Antibody Fv design against a MoaD/ThiS family protein

A tyrosine stands out from the strands of this target, a MoaD/ThiS family protein from Planctomycetota, offering a binder both a ring to lean on and a hydroxyl for hydrogen bonding. Every structure and every shift in binding described here is a prediction, not a measurement.

Target sequence: MSIRVEFYGIPRSHAGVEFTTIEFEQDGILLGDVLSNLSQRFPNLAECIEADRLKPEYRASVDGDRFVSGRDEMLSAGSSLLIMSADAGG

Starting Fv: VH: QVQLVQSGAEVKKPGASVKVSCKGSGYNFIASVVHWVRQAPGQRLEWIGEILPFGGYTKYNQKFKGRVTLTVDISASTAYMELSSLRSEDTAVYYCARLLRSRNPYSTSAIWGQGTLVTVSS VL: DVVMTQSPLSLPVTPGEPASISCRSSQSLDDENGYTLLNWYLQKPGQSPQLLIYGVSNRYSGVPDRFSGSGSGTDFTLKISRVEAEDVGVYYCMQNTFSPITFGQGTKVEIK

The predicted pose of the binder on its target:
Amino acid sequence: MSIRVEFYGIPRSHAGVEFTTIEFEQDGILLGDVLSNLSQRFPNLAECIEADRLKPEYRASVDGDRFVSGRDEMLSAGSSLLIMSADAGG
Amino acid sequence: QVQLVQSGAEVKKPGASVKVSCKGSGYNFIASVVHWVRQAPGQRLEWIGEILPFGGYTKYNQKFKGRVTLTVDISASTAYMELSSLRSEDTAVYYCARLLRSRNPYSTSAIWGQGTLVTVSS
Amino acid sequence: DVVMTQSPLSLPVTPGEPASISCRSSQSLDDENGYTLLNWYLQKPGQSPQLLIYGVSNRYSGVPDRFSGSGSGTDFTLKISRVEAEDVGVYYCMQNTFSPITFGQGTKVEIK
Repeated sequence: MSIRVEFYGIPRSHAGVEFTTIEFEQDGILLGDVLSNLSQRFPNLAECIEADRLKPEYRASVDGDRFVSGRDEMLSAGSSLLIMSADAGG
Repeated sequence: QVQLVQSGAEVKKPGASVKVSCKGSGYNFIASVVHWVRQAPGQRLEWIGEILPFGGYTKYNQKFKGRVTLTVDISASTAYMELSSLRSEDTAVYYCARLLRSRNPYSTSAIWGQGTLVTVSS
Repeated sequence: DVVMTQSPLSLPVTPGEPASISCRSSQSLDDENGYTLLNWYLQKPGQSPQLLIYGVSNRYSGVPDRFSGSGSGTDFTLKISRVEAEDVGVYYCMQNTFSPITFGQGTKVEIK
């Protein structure tokens, strides 16, 4: 099972890639676990992610459709998560 | 419920500009990427670019970079595509669309606007 | 850019018979973890495109089960198990694994 994570603005600069994929065994994954995974794999994302939560300057959107913020939000397998700056990064 | 409604047909001369609007309703406009796609007569669909209303982040097909500008008016739930330095080859139907970007089996609406015919002729 | 090539470009069919459309990409559409964004659209005469299949094999809401998608890597197929008169139009594959998004040439399906 997997999800795709796409980075925009400042998060993209810190990740150094446009997207990544996270694999897991269940039908879903918690947003907090996704963010924890990203901060461990991409050390510079510590500027955007505090442990298992986005810092207030950043937003996450699922499937280009809705915002998500809580670490206990369940993301379905196959989802696309967009991580972006609340400001246009400039 | 979910709709993308585009502005009407336009006739332009070579060298002019056109600005096509796309009003979204029935969904969370600010969080949802809007794509622009065109189809010239008898040709394949061609992606122009995308804009994420939150933050105004754009990606452009390099073919159109420098001639296309994507913008949004969040308060009006409206996306805009402006194409400049028009040529006869730009004659096409222009669509705004929500293109699915996931394999999620519970993914939300994918929808296209009705299309806007732009005709470029002397 | 990823080039998408469809075959055939014209597909006359008899109602009730199966149809198959091939889509081939110039590079693998699987990312490092096999996440593939390959969609199929139908554009009926005079209409905007409508989504049939997303993520290779998932039917979009309201799409009849006579439509199925399959494939991986560079080779993808749309099948219609029993073509109906309402299935006429131009079918497009689209990839969104990589930027820019690219479409196939289209396959015109018509009743013979």

HC and LC mark the binder's heavy and light chains, each numbered sequentially rather than by an antibody scheme. At the start, CDR-H2 covers that tyrosine, target Tyr8, along with target Phe67 and Met84. CDR-H1 lies by target Ser61 and Gly64, CDR-H3 meets acidic residues and the loop at target Gly78, and the LC sits around target Arg4 and Thr21. Each step is compared with the parent, the best design up to that point.

The first step changes HC Tyr57 to His in CDR-H2, and it outperforms the parent in silico by a wide margin. Tyrosine rests against target Tyr8 and Gly9. Histidine keeps those contacts and adds a hydrogen bond to the backbone of target Ser85. Meanwhile HC Leu52 reaches target Leu82, and HC Arg101 loses its hydrogen bond to target Tyr8. The smaller, polar ring probably fits better beside this stretch of backbone. The change is carried forward.

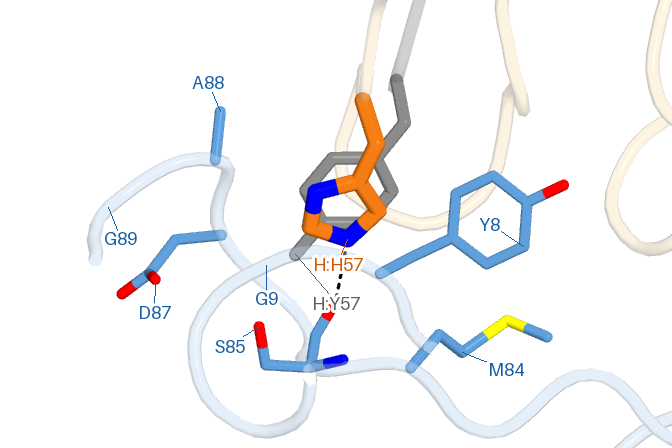
HC Tyr57 to His, with the old side chain in gray, the new one in orange and target residues, including Tyr8, Gly9 and Ser85, in blue. These views use one predicted model apiece and draw its polar contacts as dashes; some don't hold up in repeat predictions, and the text doesn't count them.

HC Thr108 to Gln, in CDR-H3, is predicted to be harmful. Threonine only grazes target Asp65, and glutamine finds no lasting partner. Along the same loop, HC Ser102 loses a hydrogen bond to target Gly78 and HC Arg103 loses its packing there. The longer side chain may unsettle this version of the loop, despite some contacts gained in CDR-H1. Threonine stays.

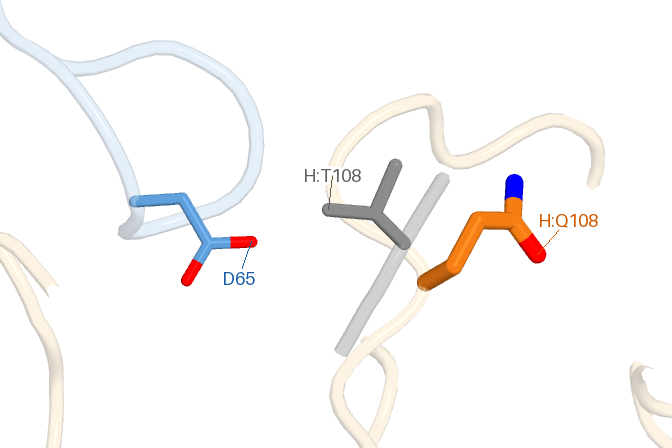
HC Thr108 to Gln, beside target Asp65.

With HC Arg103 to Leu, also in CDR-H3, the design outperforms its parent in silico. Both residues lie against target Gly78 and bond to it backbone to backbone, which needs no particular side chain. The differences are elsewhere: HC Ser107 meets target Asp63, LC Asp31 meets target Thr21 and LC Asn33 bonds to target Ser2, while LC Glu32 lets go of target Thr20. Leucine may cover the glycine without the cost of a flexible, unpaired charge, though the local contacts do not settle this. It joins the parent.

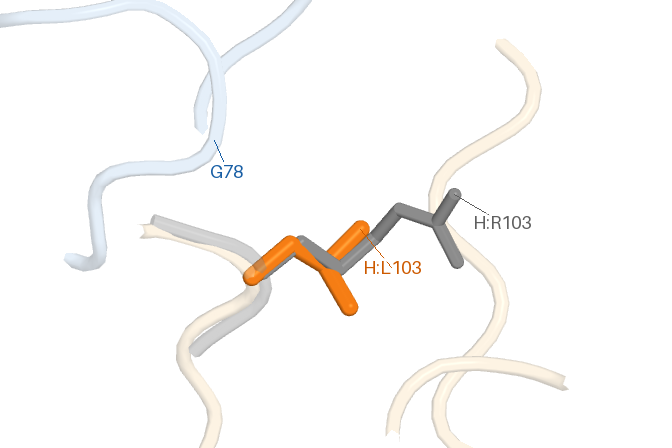
HC Arg103 to Leu, beside target Gly78.

On this new parent, HC Thr108 to Gln is predicted to be harmless, with no gain either. Neither side chain holds a consistent contact with the target, which would explain the indifference. The change is not kept.

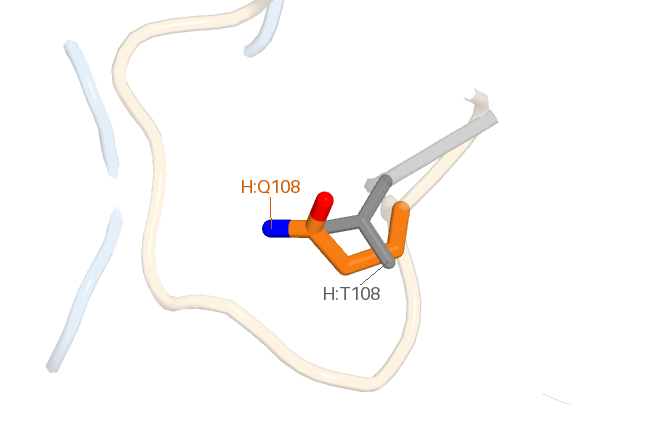
HC Thr108 to Gln, with no target residue near enough to draw.

Next door, HC Ser107 to Lys is predicted to be very harmful. Serine sits against target Asp63, whereas lysine leaves it and merely brushes target Asp65, forming no salt bridge. HC Ser32 and HC Arg98 lose contacts with target Gly64, and HC Leu52 comes off target Leu82, although HC Arg101 gains contacts with target Tyr8 and Leu82. A positive charge looks suited to this acidic loop, but the position seems to have room only for something short. Serine is retained.

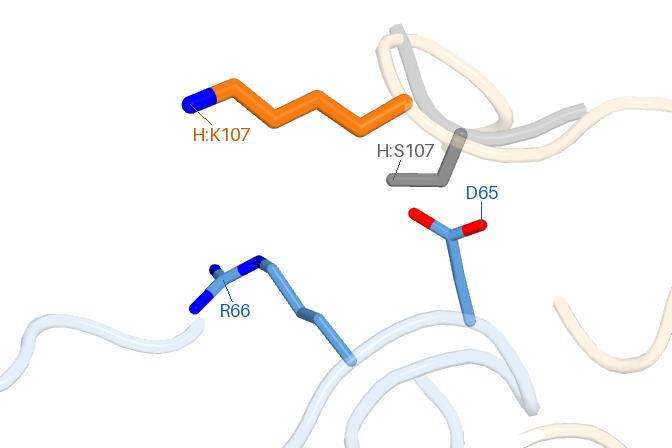
HC Ser107 to Lys near target Asp65 and Arg66, with the old binder laid onto the new pose.

Changing HC Phe54 to Leu in CDR-H2 gives a design that underperforms in silico. The phenyl ring spreads over target Arg59, Phe67, Met84, Ser85 and Ala86. Leucine reaches the same patch except for Ser85, and HC His57 loses touch with target Ala88. A branched side chain may match this surface less well than a flat ring while offering no polar bond in exchange. The parent stands.

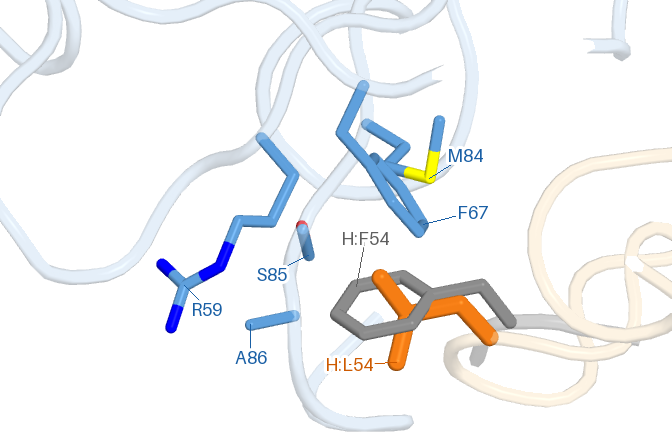
HC Phe54 to Leu, among target Arg59, Phe67, Met84, Ser85 and Ala86.

HC His57 to Phe underperforms heavily in silico. In this parent, histidine touches target Tyr8 and Ala88 and bonds to the backbone of target Ser85. Phenylalanine lies against all of these, and target Gly9 and Asp87 too, but its ring cannot form the hydrogen bond. HC Leu52 also loses target Leu82. Broader contact apparently does not make up for a bulkier, nonpolar ring beside polar backbone, and histidine remains.

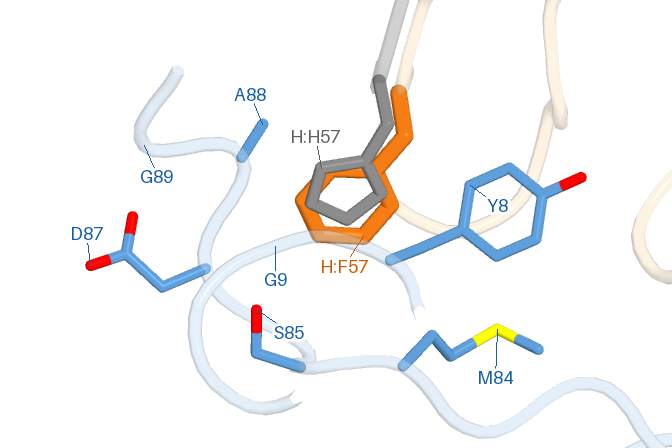
HC His57 to Phe, with target Tyr8, Gly9, Ser85, Asp87 and Ala88 among the residues shown.

In CDR-H1, HC Ile30 to Glu is predicted to be helpful. Glutamate leans on target Phe67 just as isoleucine does, with no salt bridge of its own. HC Ser32 gains a hydrogen bond to the backbone of target Gly64, while LC Asp31 and LC Asn33 give up contacts with target Thr21 and Ser2, respectively. Perhaps the carbon stem of glutamate supplies enough packing while its charged end suits solvent and the nearby target arginines. The change is adopted.

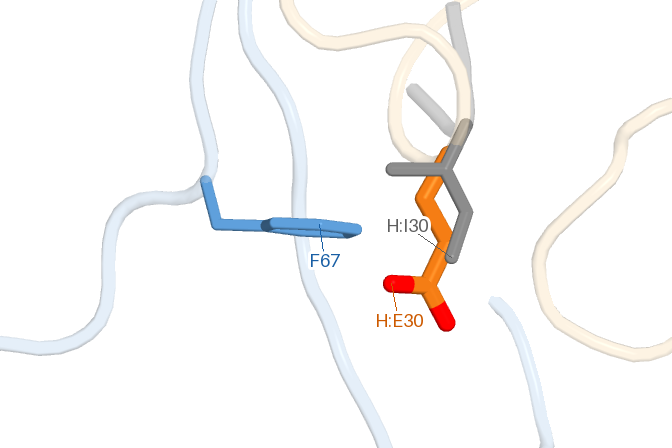
HC Ile30 to Glu, beside target Phe67.

The neighboring change, HC Ala31 to Arg, is predicted to be severely harmful. Alanine tucks against target Arg66 and Phe67 and makes a backbone hydrogen bond to target Ser61. With arginine the complex cannot be placed reliably, so its contacts are unknown. Crowding and repulsion from target Arg66 are plausible causes. Alanine stays.

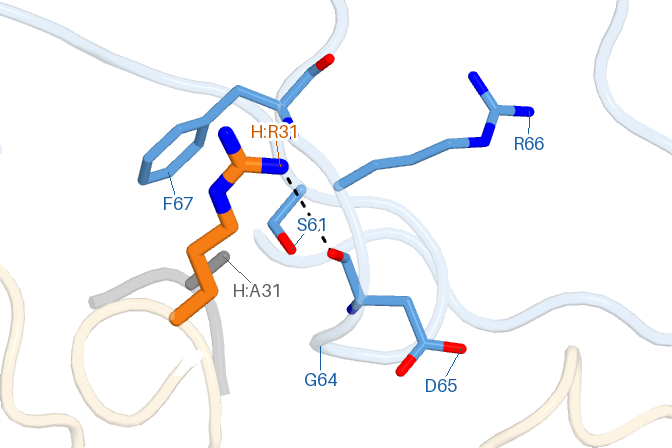
HC Ala31 to Arg, with target Ser61, Gly64, Asp65, Arg66 and Phe67.

HC Thr108 to Gln, now on the parent carrying HC Glu30, performs about level with it in silico. Again neither residue engages the target in a lasting way, and threonine is left in place.

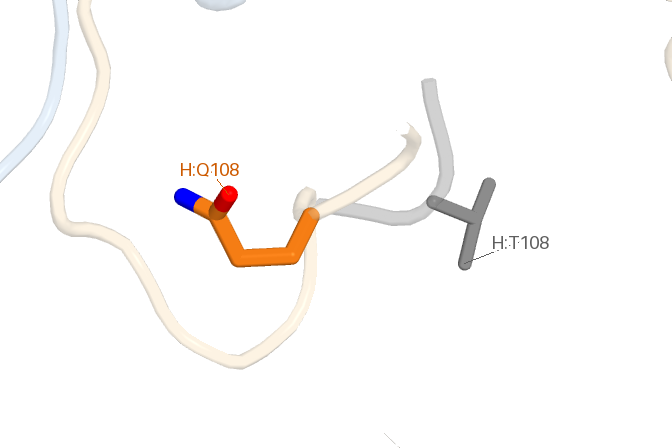
HC Thr108 to Gln, with the old binder laid onto the new pose and no target residue close enough to show.

Shortening HC Leu52 to Val in CDR-H2 is predicted to be harmful. Leucine spans a hydrophobic patch formed by target Tyr8, Leu82 and Met84. Valine keeps Tyr8 and Met84 but falls short of Leu82, and a new hydrogen bond from HC Arg101 to target Tyr8 does not appear to compensate. Since both side chains are nonpolar, reach is the likely difference. Leucine is kept.

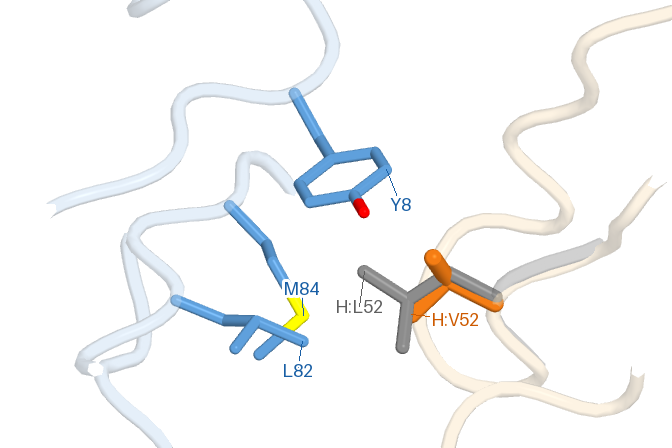
HC Leu52 to Val, facing target Tyr8, Leu82 and Met84.

Further along CDR-H2, HC Lys59 to Asn is predicted to be harmless. A salt bridge with target Glu18 gives way to a hydrogen bond with target Arg12. Elsewhere, bonds to target Tyr8 and Ser80 are lost and contacts with target Asp63 and Thr21 are gained. These exchanges seem to cancel, and the parent keeps lysine.

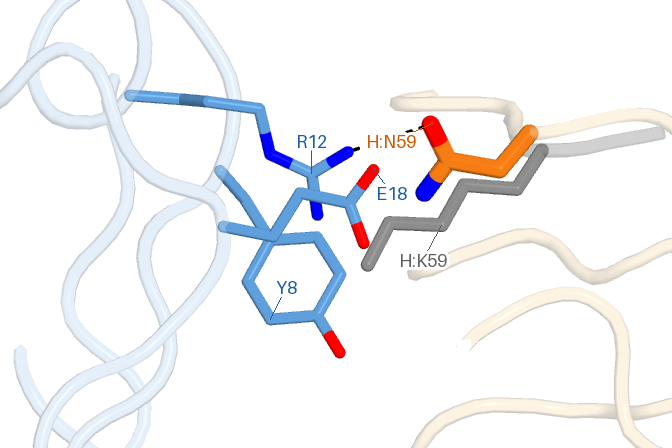
HC Lys59 to Asn, with target Tyr8, Arg12 and Glu18.

LC Phe98 to Tyr, in CDR-L3, roughly matches the parent in silico. Either ring rests on target Phe19, and the added hydroxyl finds no target partner, so the shared aromatic ring presumably does the work. The change is not taken up.

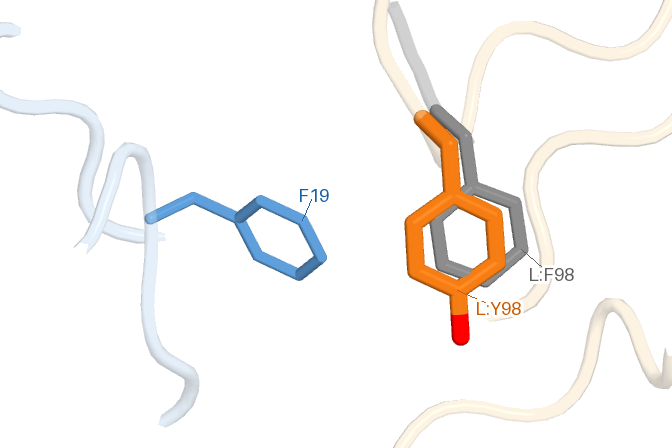
LC Phe98 to Tyr, beside target Phe19.

In CDR-H3, HC Arg101 to Asn is predicted to be neutral. Arginine forms a salt bridge with target Glu6 but also brings its charge close to target Arg4. Asparagine hydrogen bonds to target Glu6 and Ser80 and preserves the backbone bond to Ser80. Losing an attraction and a repulsion together may leave the balance unchanged. Arginine remains.

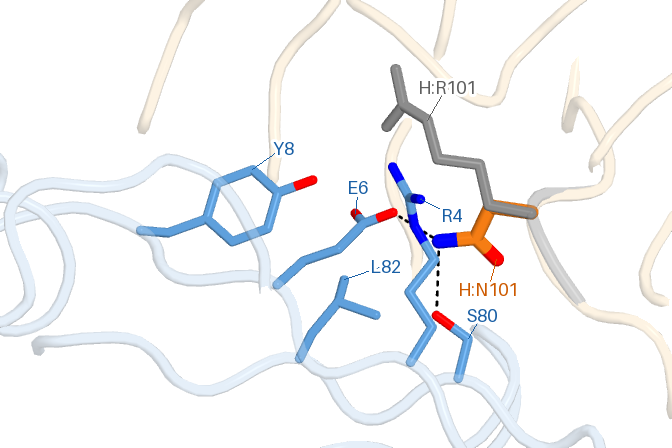
HC Arg101 to Asn, with target Arg4, Glu6, Tyr8, Ser80 and Leu82.

Changing HC His57 to Tyr restores the starting residue, and the design underperforms by a wide margin in silico. Tyrosine keeps target Tyr8, trades target Ala88 for Gly9, and here bonds to both the backbone and the side chain of target Ser85. However, HC Glu50 loses its hydrogen bond to target Tyr8, and HC Lys59 its salt bridge with target Glu18. A bond to Ser85 is therefore not enough to explain the advantage of histidine. As phenylalanine also fares poorly, compact size is the likelier reason. Histidine is retained.

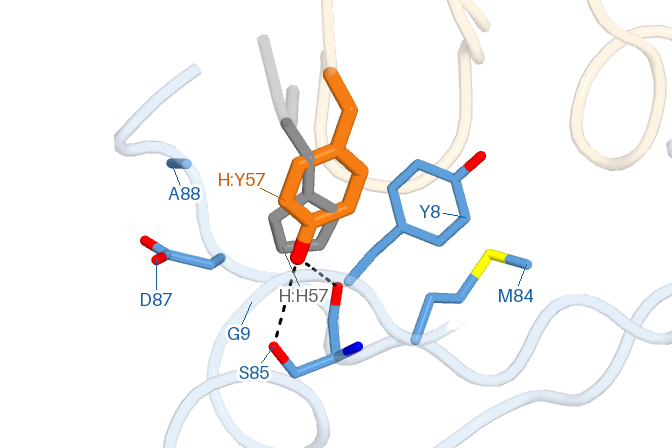
HC His57 to Tyr, with target Tyr8, Gly9, Ser85 and Ala88 among the residues shown.

HC Phe54 to Ser is predicted to be harmless. Serine gives up the ring's packing against target Met84, Ser85 and Ala86, but still touches target Phe67 and hydrogen bonds to target Arg59. HC Glu30 now forms a salt bridge with that arginine, and HC His57 settles against target Ser85. Polar bonds seem to repay the lost packing. Leucine was tried here before HC Glu30 was present, so the two replacements are not strictly comparable. Phenylalanine stays.

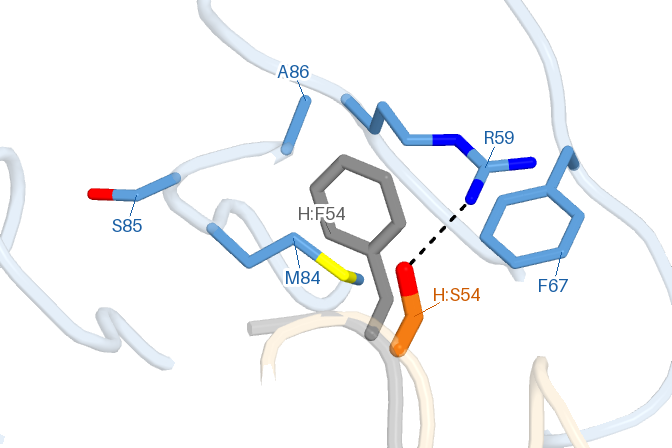
HC Phe54 to Ser, among target Arg59, Phe67, Met84, Ser85 and Ala86.

The best design overall carries HC Ile30 to Glu, HC Tyr57 to His and HC Arg103 to Leu, with the LC unchanged. It far outperforms the start in silico, and its interface is modelled with confidence.

Final Fv: VH: QVQLVQSGAEVKKPGASVKVSCKGSGYNFEASVVHWVRQAPGQRLEWIGEILPFGGHTKYNQKFKGRVTLTVDISASTAYMELSSLRSEDTAVYYCARLLRSLNPYSTSAIWGQGTLVTVSS VL: DVVMTQSPLSLPVTPGEPASISCRSSQSLDDENGYTLLNWYLQKPGQSPQLLIYGVSNRYSGVPDRFSGSGSGTDFTLKISRVEAEDVGVYYCMQNTFSPITFGQGTKVEIK

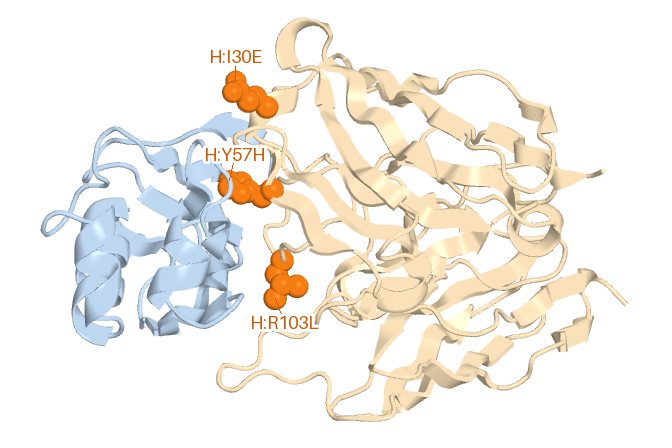
The whole final complex, with the target in pale blue, the binder in pale orange and the side chains that differ from the start as orange spheres.

The predictions favor, above all, a close fit of CDR-H2 around target Tyr8, Leu82, Met84 and Ser85. That means a compact, polar histidine at HC 57 and a nonpolar side chain with the reach of leucine at HC 52. Near target Arg59 and Phe67, they favor glutamate over isoleucine at HC 30 and the small alanine at HC 31. HC 54 can pack with phenylalanine or, at least alongside HC Glu30, hydrogen bond with serine.

In CDR-H3, the modelled interface rests on hydrogen bonds from HC 102 to 104 with target Asp63, Gly78 and Ser79, and on a salt bridge between HC Arg98 and target Asp65. Leucine is favored over arginine at HC 103. LC Tyr35 and its neighbors cover target Arg4 and Thr21, though their importance is untested. HC 59 and HC 101 tolerate asparagine, and LC 98 accepts phenylalanine or tyrosine.

The predictions disfavor the larger rings of phenylalanine and tyrosine at HC 57, long basic side chains at HC 31 and HC 107, valine at HC 52 and leucine at HC 54. Glutamine at HC 108 is at best neutral. Across this site, they appear to reward a side chain that fits its space more than one that simply adds contact or charge.